The target today is a cold-shock-domain (CSD) protein from Oscillospiraceae, a member of a family of small beta-barrels known for binding nucleic acids. The binder is an antibody Fv, a heavy and a light variable domain, and I number each chain sequentially from its first residue. The structures I describe and the gains and losses in binding I report are all a computational model's predictions; nobody has observed them in an experiment.

The target sequence is: MKGTIKFFNTKRGYGFITGEDGNDYFLHISAIESFAGVYPVGGQKVEYGEIYDAPKGKEARHVILVEQ
The starting design, heavy chain then light, is: VH: QVQLVESGGGVVQPGRSLRLSCAASGFTFSDYLMHWVRQTTGKGLEWVAIIWKRGTEKYYADSVKGRLTISRDNSKNTLYLQMNSLRVEDTALYYCARYLKVTRRGSVGIAIWGQGTMVTVSS VL: DIQMTQSPSTLSASVGDRVTITCRASQSIYSFLAWYQQKPGKAPNLLIYKAYRLQSGVPSRFSGSGSGTEFTLTISSLQPDDFATYYCQQYMNGFTFGQGTRVEIK

Here is how the starting design sits. Heavy CDR2 lies along the end of the target's last strand. Trp52 packs on the target's Ala36, Leu65, Val66 and Glu67, and its side chain hydrogen-bonds to the backbone of Ala36. Residues 53 to 57 of that loop give backbone hydrogen bonds to the target's Glu67, and Tyr59 packs on Val38. Heavy CDR3 reaches Glu33, Ser34, Glu47, Gly49 and Ile64. The light chain covers the other side: Tyr30 and Phe32 pack on the target's Ile29, Lys50 bonds to the backbone of Ser30, and Met92, Asn93, Gly94 and Phe95 line the loop from Phe35 to Tyr39.

We begin with heavy G55S, heavy E57W and light F95V. My comment on these edits: together they seem to hurt binding, by the model's prediction. The lead stays as it is. Ser55 keeps the backbone bond to the target's Glu67, and Trp57 spreads over Val38, Gln44, Val66 and Glu67. Light Val95, though, loses Phe95's packing on Ala36 and Gly37. Perhaps the smaller side chain leaves that patch uncovered, but the three edits can't be separated.

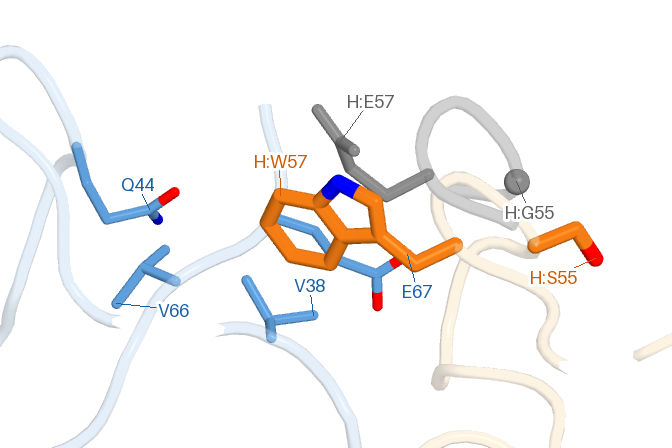
Heavy E57W and G55S beside the target's Val38, Gln44, Val66 and Glu67, with the old side chains in gray, the new ones in orange and the target in blue. In every panel, a dashed line is a polar contact in that particular model; the description keeps to bonds found in a majority of the models.

Next come heavy G55D, heavy Y59F, heavy R104K and light Y30K. Engineered into the current lead, this set is predicted to loosen binding badly, so we discard it. The model can't settle on a believable placement, so there are no new contacts to read. What we know is what is at stake: Gly55's bond to the target's Glu67, and Tyr30's packing on Ile29. An Asp close to Glu67 may invite charge repulsion, though that is only one of four changes.

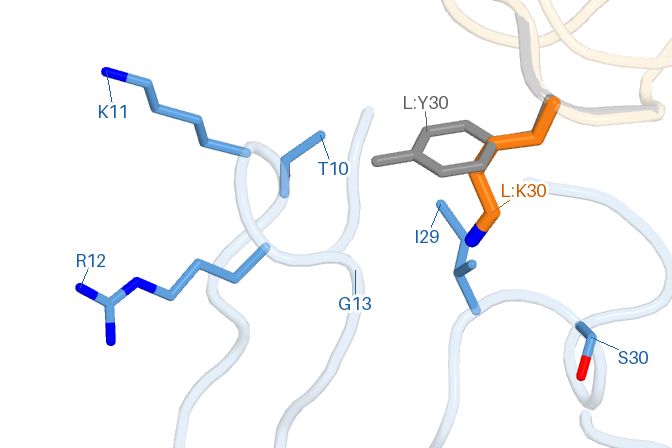
Light Y30K laid onto the earlier design's pose, near the target's Thr10 to Gly13, Ile29 and Ser30.

Now heavy W52R, light Y52D and light M92L. If these edits go ahead, the current lead is expected to remain the better binder, so it stays. Heavy Arg52 forms a salt bridge with the target's Glu67, but it gives up Trp52's packing on Ala36, Leu65 and Val66 and the bond to Ala36's backbone. Light Leu92 holds Tyr39 and loses Phe35; light residue 52 touches nothing either way. A plausible reading is that one charge pair doesn't repay the lost aromatic surface.

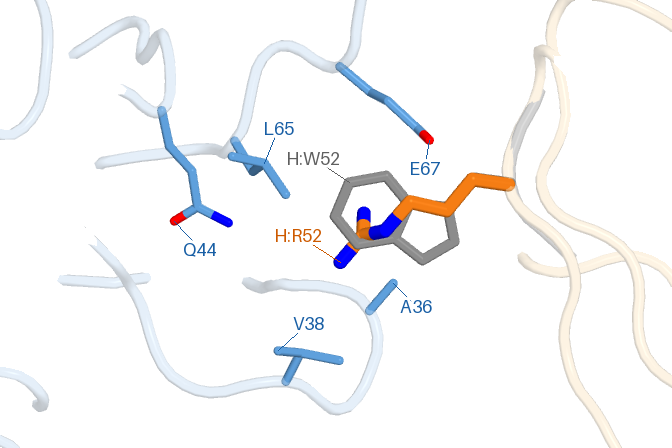
Heavy W52R, with the old binder laid onto the new pose, near the target's Ala36, Val38, Gln44, Leu65 and Glu67.

The next design carries four heavy-chain edits: L33H in CDR1, and K101P, V102N and A111D in CDR3. My comment: as a set, they seem to help binding, at least in the prediction, and this design becomes the current lead. The contacts don't tell us why. Asn102 gives up Val102's packing on the target's Glu47 and Ile64, His33 stays at the margin of Ala36 as Leu33 does, and positions 101 and 111 have no steady contact before or after. We keep all four and credit none in particular.

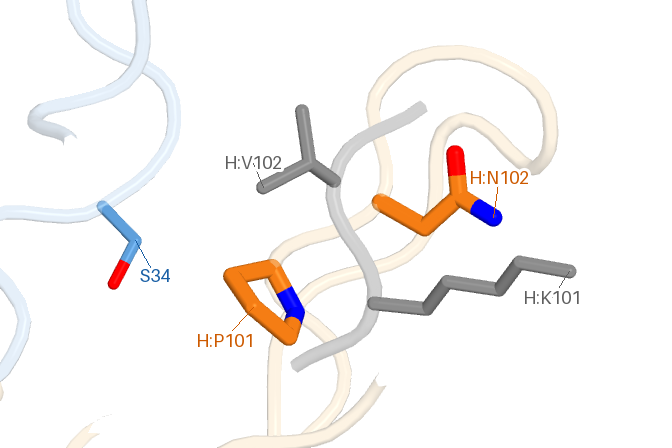
Heavy V102N and K101P, with the old binder laid onto the new pose, near the target's Ser34.

On that lead we try heavy Y59E with light G94D. Engineered in together, they are predicted to loosen binding by a wide margin, and we don't carry them forward. Again the model offers no trustworthy pose. In the lead, heavy Tyr59 packs on the target's Gly37 and Val38, and light Gly94 pairs backbone to backbone with Gly37. Both edits put a negative charge on this small, uncharged loop, which probably suits it poorly.

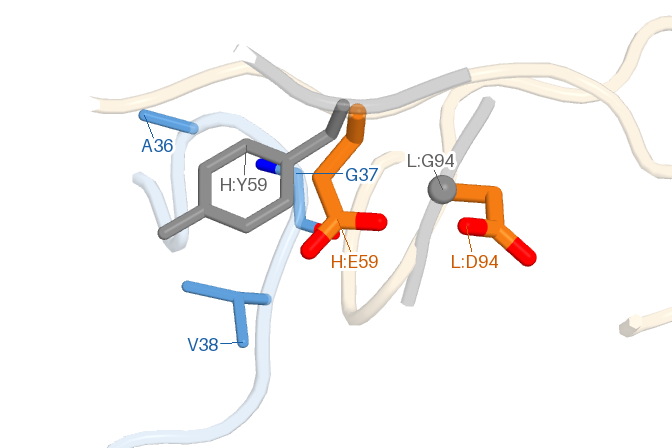
Heavy Y59E and light G94D laid onto the earlier design's pose, near the target's Ala36, Gly37 and Val38.

Now two neighbors in light CDR3: Y91K and M92L. If they go ahead, the current lead is predicted to be the better binder, so it holds its place. Lys91 keeps only a marginal touch on the target's Phe35, where Tyr91 also grazes Glu33. Leu92 still packs on Phe35 and Tyr39 but lets go of Ile29. Reduced nonpolar contact may be the cost, though the contact changes are small.

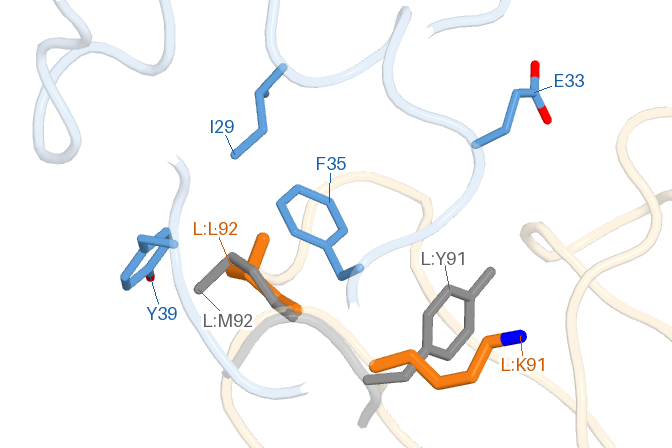
Light Y91K and M92L, near the target's Ile29, Glu33, Phe35 and Tyr39.

Next, heavy K53V and light Y30W. My comment on the pair: it seems to help binding, as the model computes it, and it becomes the current lead. Light Trp30 keeps Ile29 and adds packing on the target's Gly13 and His28; the larger aromatic surface is a reasonable explanation. Heavy Val53 makes a backbone hydrogen bond to Glu67, a contact that doesn't need the lysine side chain. The two edits arrive together, so they share the credit.

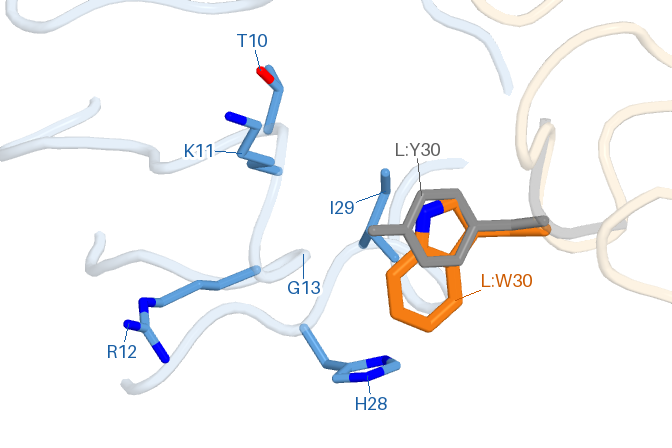
Light Y30W, near the target's Thr10 to Gly13, His28 and Ile29.

Then heavy I50M, heavy R54F, light F32Q and light K50E. Engineered into the current lead, these four are predicted to weaken binding severely, and the lead stays. There is no reliable pose to inspect. The lead's contacts show the exposure: heavy Arg54 holds the target's Glu67 and Gln68, light Phe32 packs on Ile29 and Phe35, and light Lys50 bonds to Ser30's backbone. Replacing two positive side chains near an acidic target surface is a likely problem, but we can't apportion the loss.

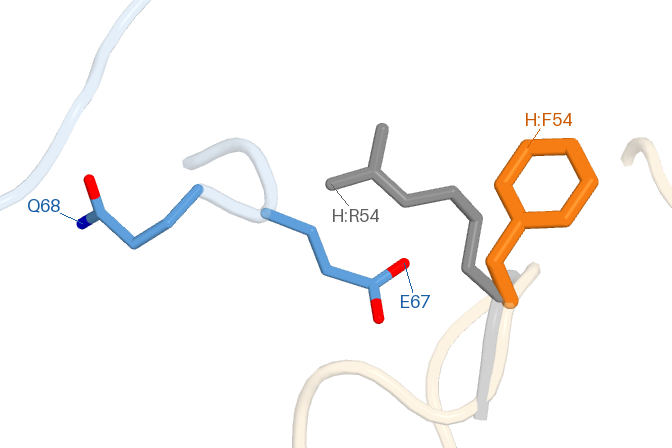
Heavy R54F laid onto the earlier design's pose, near the target's Glu67 and Gln68.

Next, heavy Y59R, heavy V108Q and light R53Q. If this design goes ahead, the current lead is still expected to be the better binder, so nothing changes. This one is awkward to explain. Arg59 packs on the target's Gly37 and Val38 just as Tyr59 does, and Gln108 even adds hydrogen bonds to Glu33. The recorded loss is light Met92's packing on Tyr39, and that alone hardly accounts for the result.

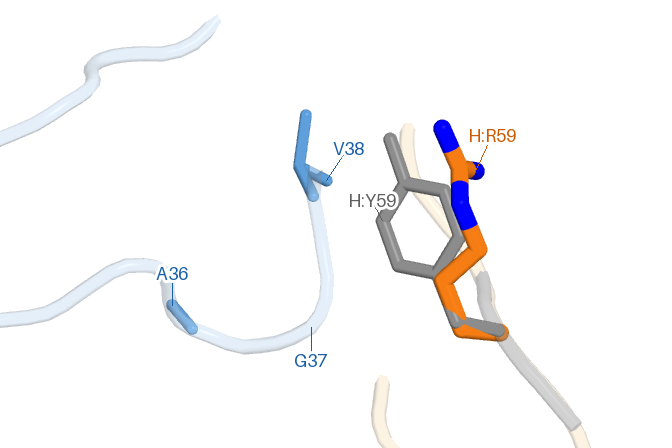
Heavy Y59R, near the target's Ala36, Gly37 and Val38.

Now heavy W52M and light W30Y, which puts the starting tyrosine back at light 30. My comment: these edits seem to hurt binding a great deal, according to the model, and we leave them out. Heavy Met52 keeps Ala36 and Glu67 but loses Val38, Leu65, Val66 and the bond to Ala36's backbone. Light Tyr30 keeps only Ile29. Both changes shrink an aromatic surface, which likely matters, but we can't say which costs more.

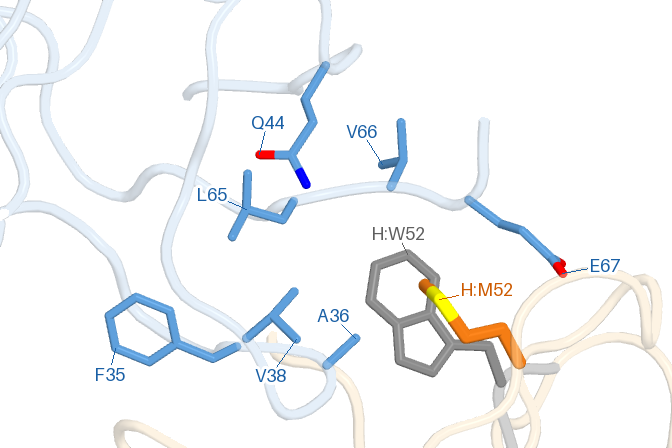
Heavy W52M, near the target's Phe35, Ala36, Val38, Gln44 and Leu65 to Glu67.

We turn to heavy Y59W and heavy R104E. Engineered into the current lead, the pair is predicted to loosen binding, and the lead stands. Trp59 keeps the packing on the target's Gly37 and Val38. Position 104 is where the contacts go: Arg104 has a salt bridge to Glu47 and packs from Tyr48 to Ile64, while Glu104 has no steady contact at all. Like charges at Glu104 and Glu47 are the probable trouble.

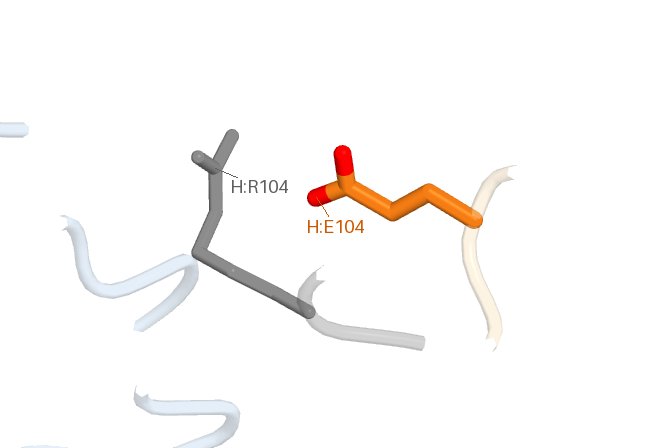
Heavy R104E, with the old binder laid onto the new pose and no target residue close enough to be drawn.

Next, heavy W52Y and heavy V108K. If they go ahead, the current lead is predicted to be much the better binder, so it remains. Tyr52 is aromatic too, yet it only grazes the target's Ala36 and Val38, and the bond to Ala36's backbone is gone. Lys108 loses Val108's packing on Glu33. New bonds from heavy Tyr99 and Ser107 don't make up the difference. Tyrosine's smaller ring system may simply not fill the space tryptophan does.

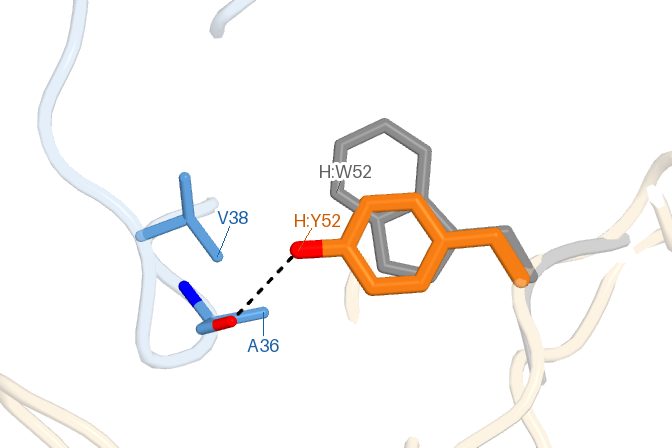
Heavy W52Y, with the old binder laid onto the new pose, near the target's Ala36 and Val38.

Now heavy E57K, heavy V108F and light M92F. My comment: the three together seem to help binding, in the model's estimate, and they become the current lead. Lys57 hydrogen-bonds to the target's Gln44 and gives a backbone bond to Glu67; swapping a negative charge for a positive one beside Glu67 makes sense. Phe108 packs on Glu33 and Ser34. Light Phe92 keeps Phe35 but drops Tyr39. Heavy Thr103, itself unedited, now bonds to Glu33. Which edit does most, we can't tell.

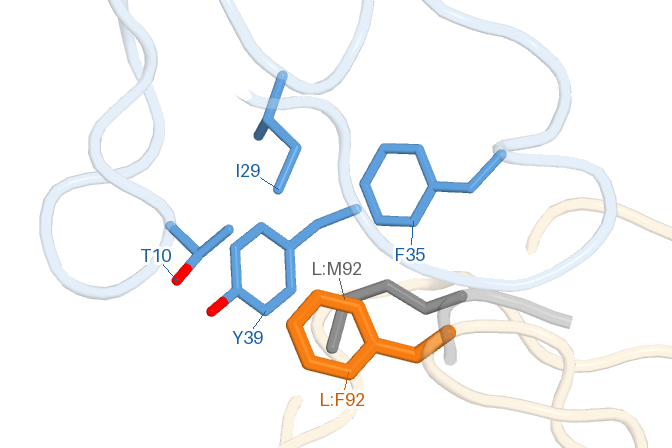
Light M92F, near the target's Thr10, Ile29, Phe35 and Tyr39.

On this lead we try heavy W52Q, heavy Y59W, heavy T103I and light N93Q. Engineered in, they are predicted to loosen binding drastically, so they go no further. Gln52 keeps the bond to Ala36's backbone but loses the packing on the target's Leu65 and Val66. Ile103 can't replace Thr103's side-chain hydrogen bond to Glu33, and the backbone one goes too. Light Gln93 gains Tyr39. Lost nonpolar cover at 52 and lost polarity at 103 both look like plausible causes.

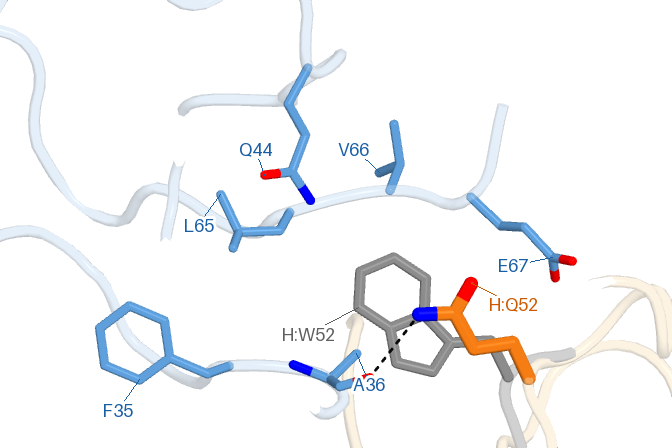
Heavy W52Q, near the target's Phe35, Ala36, Gln44 and Leu65 to Glu67.

Next, heavy R104F and light F92Q. If these go ahead, the current lead is expected to be far the better binder, and we keep it. Phe104 packs on the target's Gly49 but gives up the salt bridge to Glu47 and the packing on Ile64. Light Gln92 still reaches Phe35 and picks up Tyr39. Heavy Asn102 loses its contacts as well. Losing the charge pair is the simplest reason, though not a proven one.

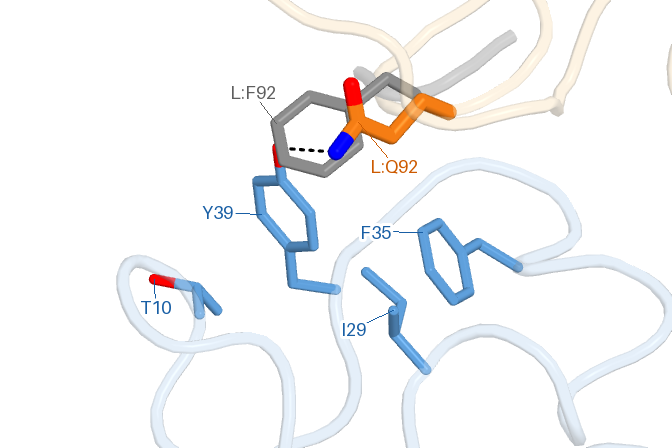
Light F92Q, near the target's Thr10, Ile29, Phe35 and Tyr39.

Then heavy R54N, with light W30Y once more. My comment: the pair seems to hurt binding heavily, again as predicted, and the lead is unchanged. Asn54 keeps its contacts with the target's Glu67 but loses the bond to Gln68, and the neighboring backbone bonds from Gly55 and Lys57 disappear. Light Tyr30 gains a bond to Thr10's backbone while losing the packing on Arg12 and Gly13. A shorter, uncharged side chain beside Glu67 and a smaller aromatic may both contribute.

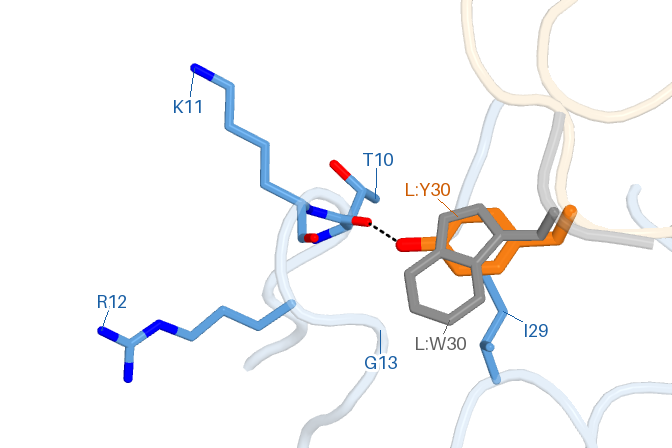
Light W30Y, near the target's Thr10 to Gly13 and Ile29.

Now heavy Y59R, heavy F108R, light Y91H and light F92V. Engineered into the current lead, this set is predicted to loosen binding very substantially, so the lead stays. Arg59 trades its packing for a bond to the target's Gly37 backbone, and Arg108 loses Glu33 and Ser34. On the light chain, His91 and Val92 gain backbone bonds to Gly37 and Val38. Elsewhere, heavy Trp52 loses its bond to Ala36. The new polar contacts apparently don't offset the lost packing.

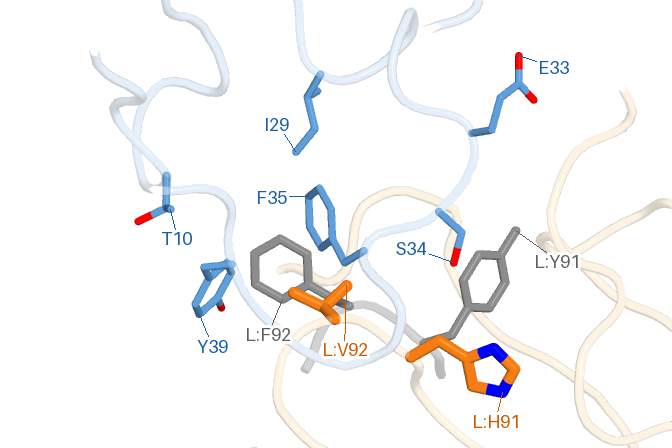
Light F92V and Y91H, near the target's Thr10, Ile29, Glu33, Ser34, Phe35 and Tyr39.

So the current lead, with heavy E57K, V108F and light M92F on top of the earlier accepted edits, is the best design overall, and it is predicted to bind far better than the start. Its sequence is: VH: QVQLVESGGGVVQPGRSLRLSCAASGFTFSDYHMHWVRQTTGKGLEWVAIIWVRGTKKYYADSVKGRLTISRDNSKNTLYLQMNSLRVEDTALYYCARYLPNTRRGSFGIDIWGQGTMVTVSS VL: DIQMTQSPSTLSASVGDRVTITCRASQSIWSFLAWYQQKPGKAPNLLIYKAYRLQSGVPSRFSGSGSGTEFTLTISSLQPDDFATYYCQQYFNGFTFGQGTRVEIK

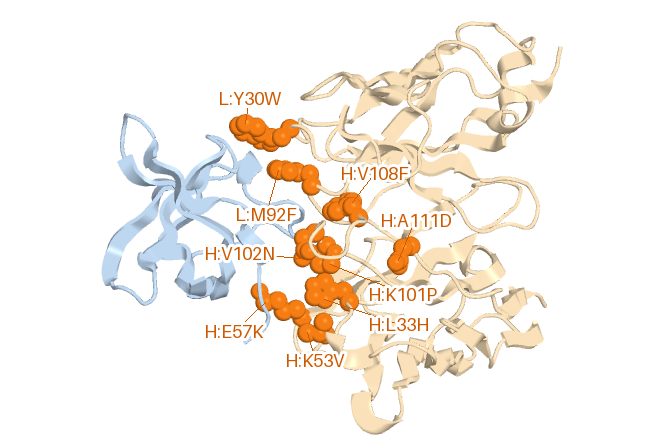
The whole complex, target in pale blue and binder in pale orange, with side chains that differ from the start shown as orange spheres.

What does this target want from a binder? The predictions favor a broad aromatic at heavy 52, over the target's Ala36, Leu65 and Val66. Arg, Met, Tyr and Gln there all sit in losing designs, always with companion edits, so Trp is the safest choice rather than a proven one. Tyr59 is similar: Phe, Glu, Arg and Trp each appear only in losing sets, even where packing survives.

Around the target's acidic residues, the predictions favor positive or hydrogen-bonding side chains: Arg54 and Lys57 near Glu67, Arg104 facing Glu47, and Thr103 at Glu33. Charge alone isn't enough. Lys at 104 is in a losing set, and so are Lys and Arg at 108, where Phe sits in the winning one. Gly55 is best left alone, since Ser and Asp both come with losses.

On the light chain, the favored pattern is aromatic: Trp30 by Ile29 and Gly13, Phe32 and Phe92 by Phe35, Tyr91 by Ser34, and Phe95 over Ala36 and Gly37. Lys50 and Gly94 supply bonds to the target's backbone.

What to avoid is acid at the contact positions, heavy 55, 59 and 104 and light 50 and 94, and trimming the large aromatics. Each of those warnings comes from edits tried in combination, so treat them as strong hints, and test them one at a time.